The target is a bacterial DUF302 domain-containing protein.

Target sequence: MNYYFSTTLKNSSFEDVKEKVTEALKQEGFGVLTNIDVKATLKKKIDVDFRPYEILGACNPHFAHKALLAEDKIGIMLPCNVIVEEVKNGDIIVSAVDPIASMGAVENNSLEDIAKEVQQKLKRVIDSL

Starting nanobody sequence: QLQLVESGGGLVQPGGSLRLSCEASGSISSGHEMAWYRQAPGKQRELVAWIDGSGDPNYADSVKGRFTISRDNAKNTVYLQMNSLRPEDTAIYYCAALEFIPGDFDFHWGKGTPVTVSS

The predicted pose of the binder on its target:
Amino acid sequence: MNYYFSTTLKNSSFEDVKEKVTEALKQEGFGVLTNIDVKATLKKKIDVDFRPYEILGACNPHFAHKALLAEDKIGIMLPCNVIVEEVKNGDIIVSAVDPIASMGAVENNSLEDIAKEVQQKLKRVIDSL
Amino acid sequence: QLQLVESGGGLVQPGGSLRLSCEASGSISSGHEMAWYRQAPGKQRELVAWIDGSGDPNYADSVKGRFTISRDNAKNTVYLQMNSLRPEDTAIYYCAALEFIPGDFDFHWGKGTPVTVSS
């Protein structure tokens, strides 16, 4: 089982793709609550050059609430991460977590329907780009 | 500021139906997730149903198969069709709009419409 869904966008800028991803997430009911600019962070903290790479923490409060009611420790798997990265040839790769795979260690059947719903939405986000 | 006004509540007998409407003062778009909550006296407000910008509906387990949420963005309106009503459905029903903003989300709440299910 692969732990993510992914797509490659050609002839697009890193910033334009971040905007497209954010809009696609909104269409599926996810807001971006957190972000980590990995390139900027590595340069600032350890003076290392890295490719454009950003981690977006996507959240829907209704699904998050249902999951937390079903499994009190599930917050360690939240929010759903989506990454945007630029690779050497200039292509932009967008990847979203597969929550079925990430929750595979969580033995709680009450999460199954929630995880499937979120999985379908994140797959649609990736497929729409 | 987005304002939400609910209507369609009232007194209904068990097994009956009601259709709630929620009219927004401003444009609701595909970027808004719309929801119905309810609150019975002495209880916490609980999520009943929600519908995202793509039109995918979701329901609390207690109302699945009986309630249907829908939206008409051209009319800036969200509906809750409530069928096979039970006394346990008695509550004030609130419409909510979730707006996604950078790093956060804003909830906009209506004032509520009361529903009483009683013989």
């Amino acid at each position: 089982m692969n732990y993510y869904f992914s797509t490659t966008l050609k002839n697009s800028s890193f910033e334009d793709v971040k905007e497209k991803v954010t809009e696609a997430l909104k269409q599926e009911g996810f807001g971006v609550l957190t972000n980590i600019d990995v390139k900027a962070t590595l340069k600032k903290k350890i003076d290392v050059d890295f490719r454009p790479y950003e981690i977006l923490g996507a959240c829907n409060p209704h699904f998050a609430h249902k999951a937390l009611l079903a499994e009190d420790k599930i917050g360690i798997m939240l929010p759903c991460n989506v990454i945007v990265e630029e690779v050497k040839n200039g292509d932009i790769i967008v990847s979203a977590v597969d929550p079925i795979a990430s929750m595979g260690a969580v033995e709680n059947n009450s999460l199954e329907d929630i995880a499937k719903e979120v999985q379908q939405k994140l797959k649609r986000v990736i497929d729409s780009l | 500021q987005l304002q939400l006004v609910e209507s369609g509540g009232g007194l209904v007998q068990p097994g009956g139906s009601l259709r709630l409407s929620c009219e927004a003062s401003g444009s609701i778009s595909s970027g808004h997730e719309m929801a119905w909550y309810r609150q019975a006296p002495g209880k916490q407000r609980e999520l009943v149903a929600w519908i995202d910008g793509s039109g995918d509906p979701n329901y609390a387990d207690s109302v699945k198969g009986r309630f249907t949420i829908s939206r008409d963005n051209a009319k800036n309106t969200v509906y809750l069709q409530m069928n096979s009503l039970r006394p346990e459905d008695t509550a004030i029903y609130y419409c909510a709009a979730l707006e996604f903003i950078p790093g956060d989300f804003d909830f906009h709440w209506g004032k509520g419409t009361p529903v009483t299910v009683s013989s």

Every structure and effect reported here rests on computational prediction, not measurement.

The first mutant combines H32Y, E33I and I101Y, and it ranks far better than the starting design. In the binder's CDR1, Glu33 hydrogen-bonds to the target's Asn60 and His62, whereas Ile33 gives up those bonds and rests against the target's Gly29. Glycine leaves its backbone exposed, which may suit a nonpolar neighbor. Binder position 32 has no steady contact before or after, and position 101 only grazes the target's Val32. No single replacement can take the credit, and all three enter the running best.

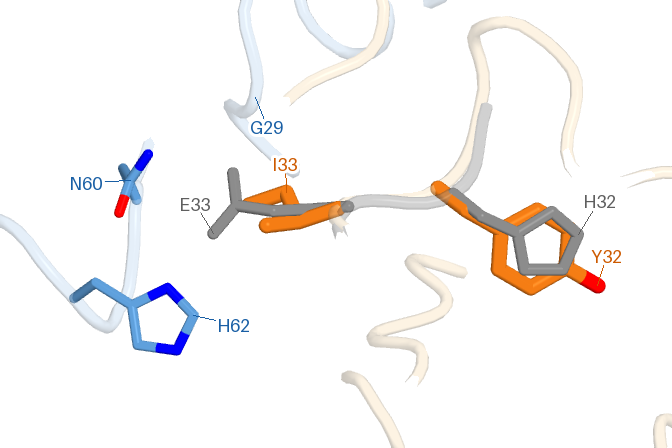
E33I and H32Y, with old side chains in gray, new ones in orange, and the target's Gly29, Asn60 and His62 in blue. Only one of the repeated predictions is pictured each time, with dashes for its possible hydrogen bonds; the text counts only contacts that most of the models share.

With D52P, G53Y and F100L, the modelled interaction is essentially unchanged. In CDR2, Pro52 stays against the target's Glu28 and removes the charge repulsion of Asp52, but it forfeits a salt bridge to the target's Lys121. Tyr53 lies against the target's Gln27, where Gly53 makes a backbone hydrogen bond. In CDR3, Leu100 keeps the target's Gly29 and Gly31 but loses Phe30 and Pro61. Gains and losses may cancel, and the running best stays as it is.

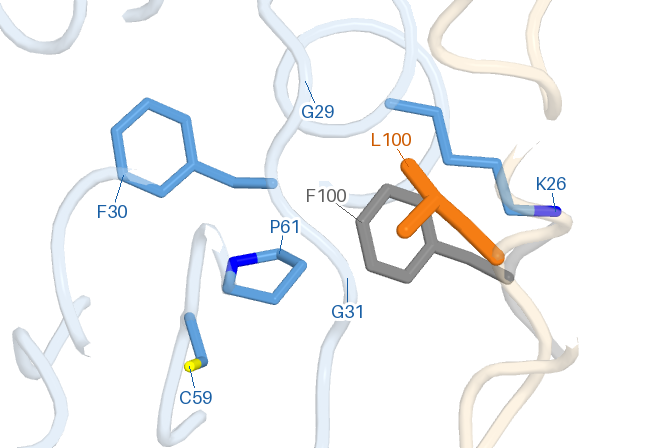
F100L beside the target's Lys26, Gly29, Phe30, Gly31 and Pro61.

A mutant carrying I33Q, M34V and N58S is strongly disfavored by the calculation. The binder's Gln33 hardly reaches the target's Gly29, and CDR2 loses its backbone hydrogen bonds to the target's Gln27. Binder position 34 makes no steady contact either way, and Ser58 preserves the hydrogen bond from Asn58 to the target's Glu117. That makes position 33 the likeliest cause, although an effect of Val34 on the nanobody's core is possible.

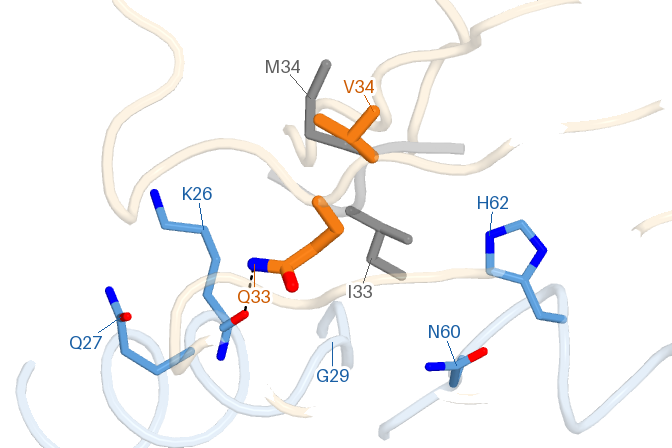
I33Q and M34V, with the target's Gln27, Gly29, Asn60 and His62.

L98V alone gives a better predicted binder and joins the running best. In CDR3, Leu98 sits against the target's Pro61, while the shorter Val98 only brushes Pro61 and its neighbor His62. A like-charge approach between the binder's Lys64 and the target's Lys66 also disappears. The smaller side chain may let the surfaces settle together more easily, but the contacts offer no clear explanation.

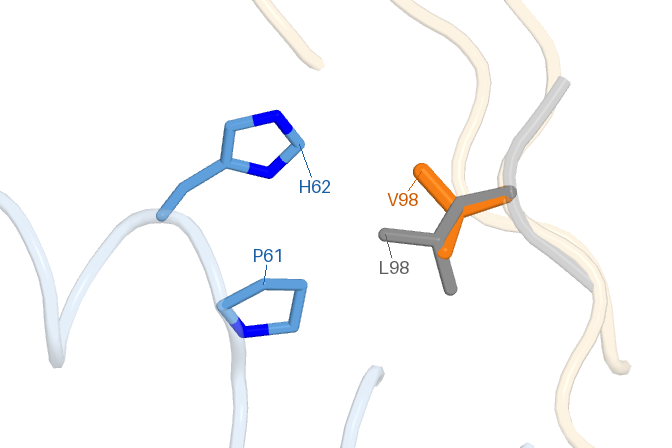
L98V next to the target's Pro61 and His62.

The combination of D52P, F100L and D104E ranks worse and is not kept. The binder's Pro52 again sheds both the repulsion from the target's Glu28 and the salt bridge to its Lys121. Leu100 covers only the target's Lys26 and Gly29, a smaller patch than Phe100 does, and the binder's Asn58 loses its bond to the target's Glu117. Either acid at binder position 104 merely skims the target's Leu33. The lost contacts plausibly outweigh the gains, such as binder Ile33 reaching target Pro61.

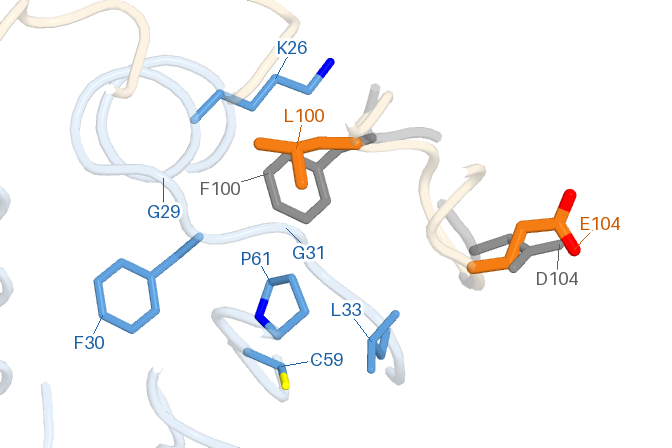
F100L and D104E, with the target's Lys26, Gly29, Phe30, Gly31, Leu33 and Pro61.

On its own, G53Y is predicted to bind much more weakly than the running best. The binder's Gly53 makes a backbone-to-backbone hydrogen bond with the target's Gln27, and tyrosine trades it for side-chain contact with the same residue. With Asp52 next to it, the loop may need glycine's flexibility to form that bond.

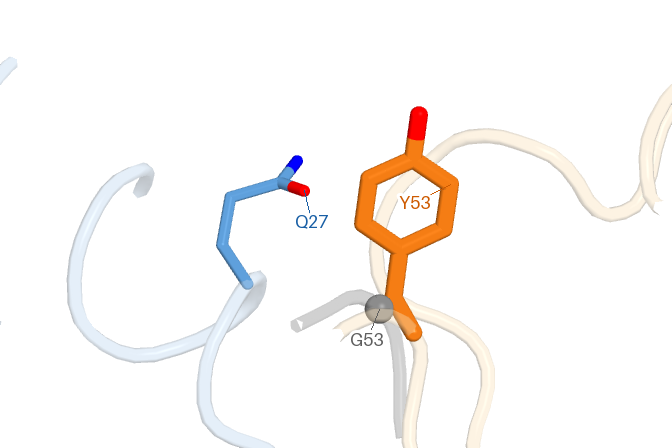
G53Y beside the target's Gln27.

When D52P, G53Y, F100L and Y101L come together, the modelled interaction gets stronger, and all four pass into the running best. As before, the binder's Pro52 meets the target's Glu28 without a charge, and Tyr53 lies on the target's Gln27. Leu100 covers the target's Lys26, Gly29 and Gly31, while position 101 remains marginal. The binder's Ser30 and Ser54 gain hydrogen bonds to the target's Glu23 and Gln27 backbone, respectively, and its Ile33 reaches the target's Pro61.

Since Tyr53 is harmful alone, Pro52 may shape the loop to accommodate it. That cannot be the whole story: the earlier neutral mutant also has this pair and differs only in lacking Val98 and Leu101, so the surrounding sequence matters.

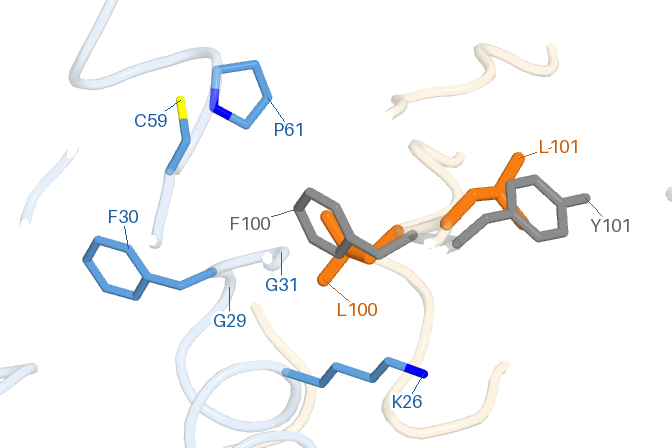
F100L and Y101L, with the target's Lys26, Gly29, Phe30, Gly31 and Pro61.

G31S, Y53G, L100G and D104G together make a far poorer predicted binder. Glycines at binder positions 53 and 100 give up the close side-chain contacts with the target's Gln27 and the patch around its Gly29. The binder's Gly103 also moves its backbone hydrogen bond from the target's Val32 to Leu33, suggesting that a more flexible CDR3 slips along the strand. Binder positions 31 and 104 stay peripheral.

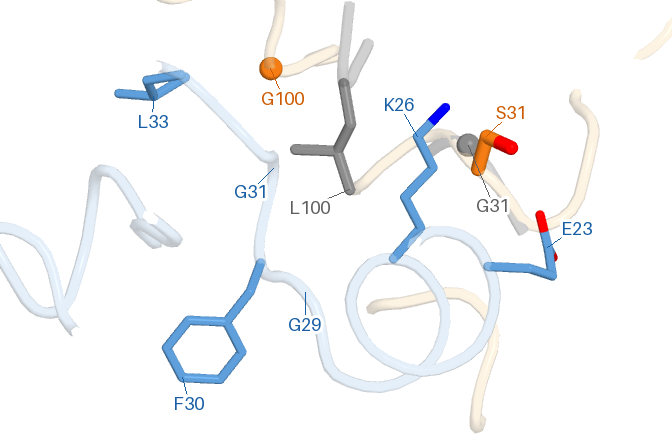
L100G and G31S, with the target's Glu23, Lys26, Gly29, Gly31 and Leu33.

The single reversion L100F ranks worse, so Leu100 stays. The binder's Phe100 retains the leucine's contacts with the target's Lys26, Gly29 and Gly31 and adds the target's Phe30. The contacts therefore do not explain the decline, and touching more of the target is no guarantee of a better prediction.

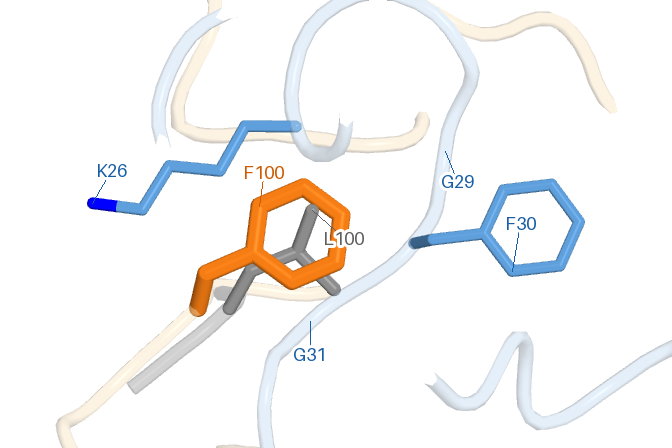
L100F against the target's Lys26, Gly29, Phe30 and Gly31.

The replacement P52N greatly weakens the modelled interaction. The binder's Asn52 remains against the target's Glu28 and even hydrogen-bonds to it, but nearby Ser54 loses its own bond to Glu28 and one to the target's Gln27 backbone. Proline's value here is probably conformational, with its ring restraining CDR2 so that Ser54 is well placed.

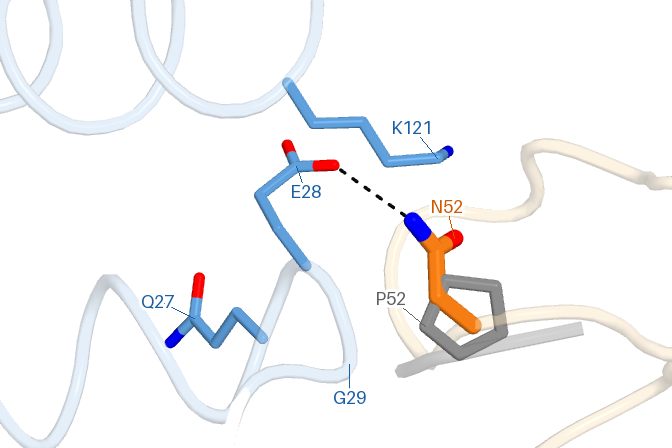
P52N among the target's Gln27, Glu28, Gly29 and Lys121.

A mutant with G31S, I33E, P52S and D104E ranks far worse. It cannot be placed reliably on the target, so its new contacts are unknown. It removes both the binder's Ile33, which covers the target's Gly29 and Pro61, and the rigid Pro52. These seem likelier causes than the changes at binder positions 31 and 104, which have only glancing contacts in the running best.

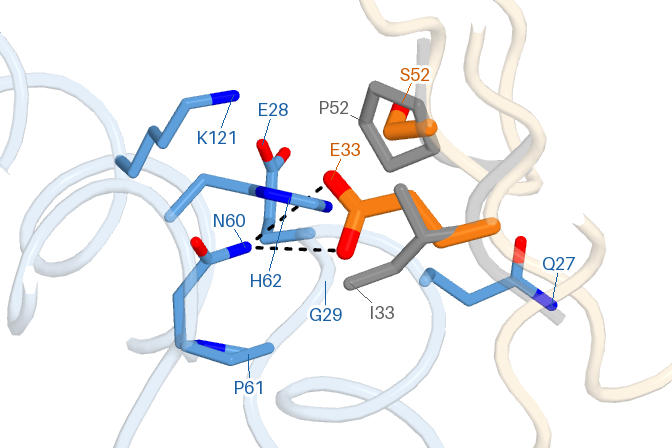
I33E and P52S, with the target's Glu28, Gly29, Pro61 and His62.

The set I33Q, W50N, P52R and D104F is also heavily disfavored by the calculation, and no dependable binding arrangement emerges. Besides Ile33 and Pro52, the binder loses Trp50, whose broad ring spans the target's Asn60, His62, Phe63 and Lys121. Asparagine is unlikely to fill that space, and Arg52 could bring positive charge near the target's Lys121, but the individual effects cannot be separated.

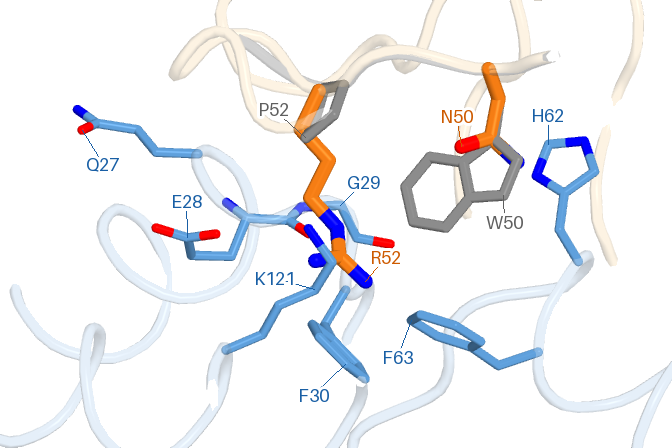
W50N and P52R laid onto the running best's pose, with the target's Glu28, His62, Phe63 and Lys121.

With S30K, I33L, D56R and L100Y, the nanobody is predicted to bind far more weakly. The binder's Asp56 forms salt bridges with the target's Lys121 and Arg124, whereas Arg56 loses them and sets a positive charge beside Arg124. The binder's Lys30 lacks the serine's bond to the target's Glu23, and Leu33 keeps the target's Gly29 but not Pro61. Tyr100 adds a hydrogen bond to the target's Lys26 backbone without rescuing the mutant. The charge reversal is a natural suspect, though it is not tested alone.

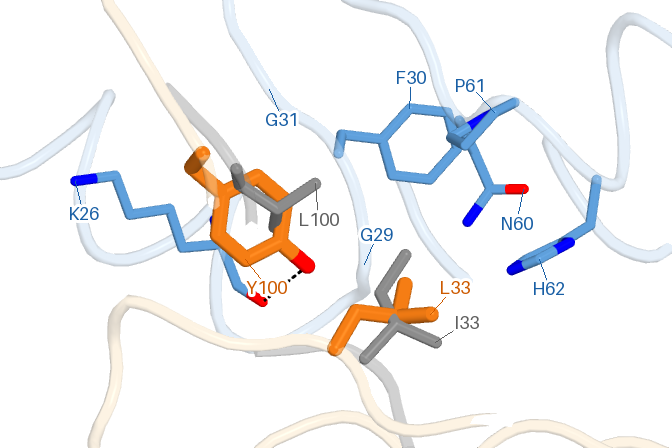
L100Y and I33L, with the target's Lys26, Gly29, Phe30, Gly31 and Pro61.

By itself, I33Q ranks far worse than the running best. The binder's Ile33 lies across the target's Gly29 and Pro61, and with glutamine the complex is too uncertain for contacts to be assigned. This isolates position 33 as important and supports the inference that the patch prefers a compact nonpolar side chain to a flexible polar one.

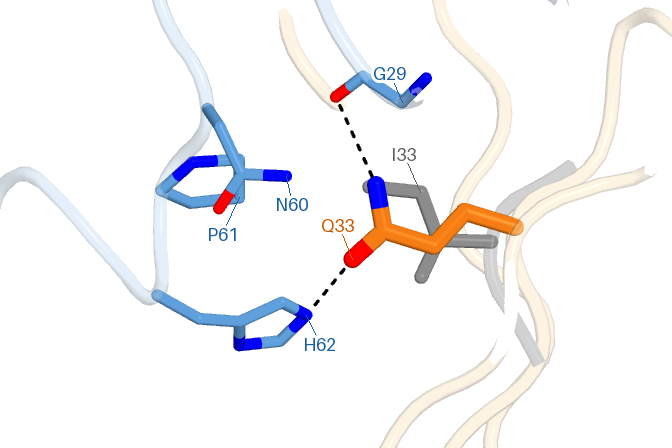
I33Q with the target's Gly29, Asn60, Pro61 and His62.

Combining W50N, D56Y, N58R and V98L yields a much poorer predicted binder, with no trustworthy placement on the target. The binder loses both the Trp50 ring and the Asp56 charge that pairs with the target's Lys121 and Arg124, and the earlier favorable change at position 98 is undone. Its Asn58 has only light contact with the target's Phe63 and Glu117 to lose. Any of these replacements could contribute.

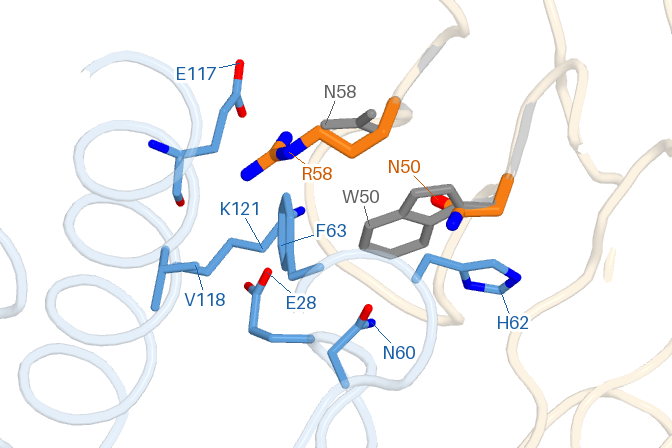
W50N and N58R laid onto the running best's pose, with the target's Asn60, His62, Phe63, Glu117 and Lys121.

The best design overall carries H32Y, E33I, D52P, G53Y, L98V, F100L and I101L relative to the start. It ranks far better than the starting nanobody, and its interface is predicted with moderate confidence.

Final sequence: QLQLVESGGGLVQPGGSLRLSCEASGSISSGYIMAWYRQAPGKQRELVAWIPYSGDPNYADSVKGRFTISRDNAKNTVYLQMNSLRPEDTAIYYCAAVELLPGDFDFHWGKGTPVTVSS

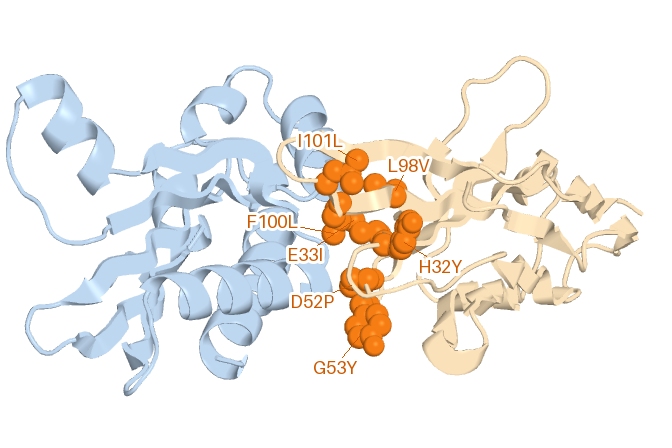
The whole final complex, with the target in pale blue, the binder in pale orange, and side chains that differ from the start as orange spheres.

The predictions favor a binder that covers the target's stretch from Lys26 to Leu33, and the neighboring Pro61, with nonpolar side chains and backbone hydrogen bonds. Single replacements support isoleucine over glutamine at binder position 33, proline over asparagine at 52, valine over leucine at 98 and, in the final background, leucine over phenylalanine at 100. Tyr53 is favored only as part of a combination that includes Pro52.

The binder's Trp50 supplies a large aromatic surface at the target's His62 and Phe63, and its Asp56 supplies an acid for the target's Lys121 and Arg124. Both appear worth keeping, although they change only alongside other residues. The same holds for the binder's Ser30, bonded to the target's Glu23. Other modelled contacts go untested: binder Ser54 with target Gln27 and Glu28, binder Gly103 with the target's Val32 backbone, binder Phe105 with target Leu33, Cys59 and Pro61, and framework Tyr37 and Leu47 with target His62.

The calculation disfavors polar replacements for the binder's Ile33 or Pro52, Tyr53 introduced alone, and combinations that shrink Trp50, remove the negative charge at 56, or strip the contacting loops down to glycine.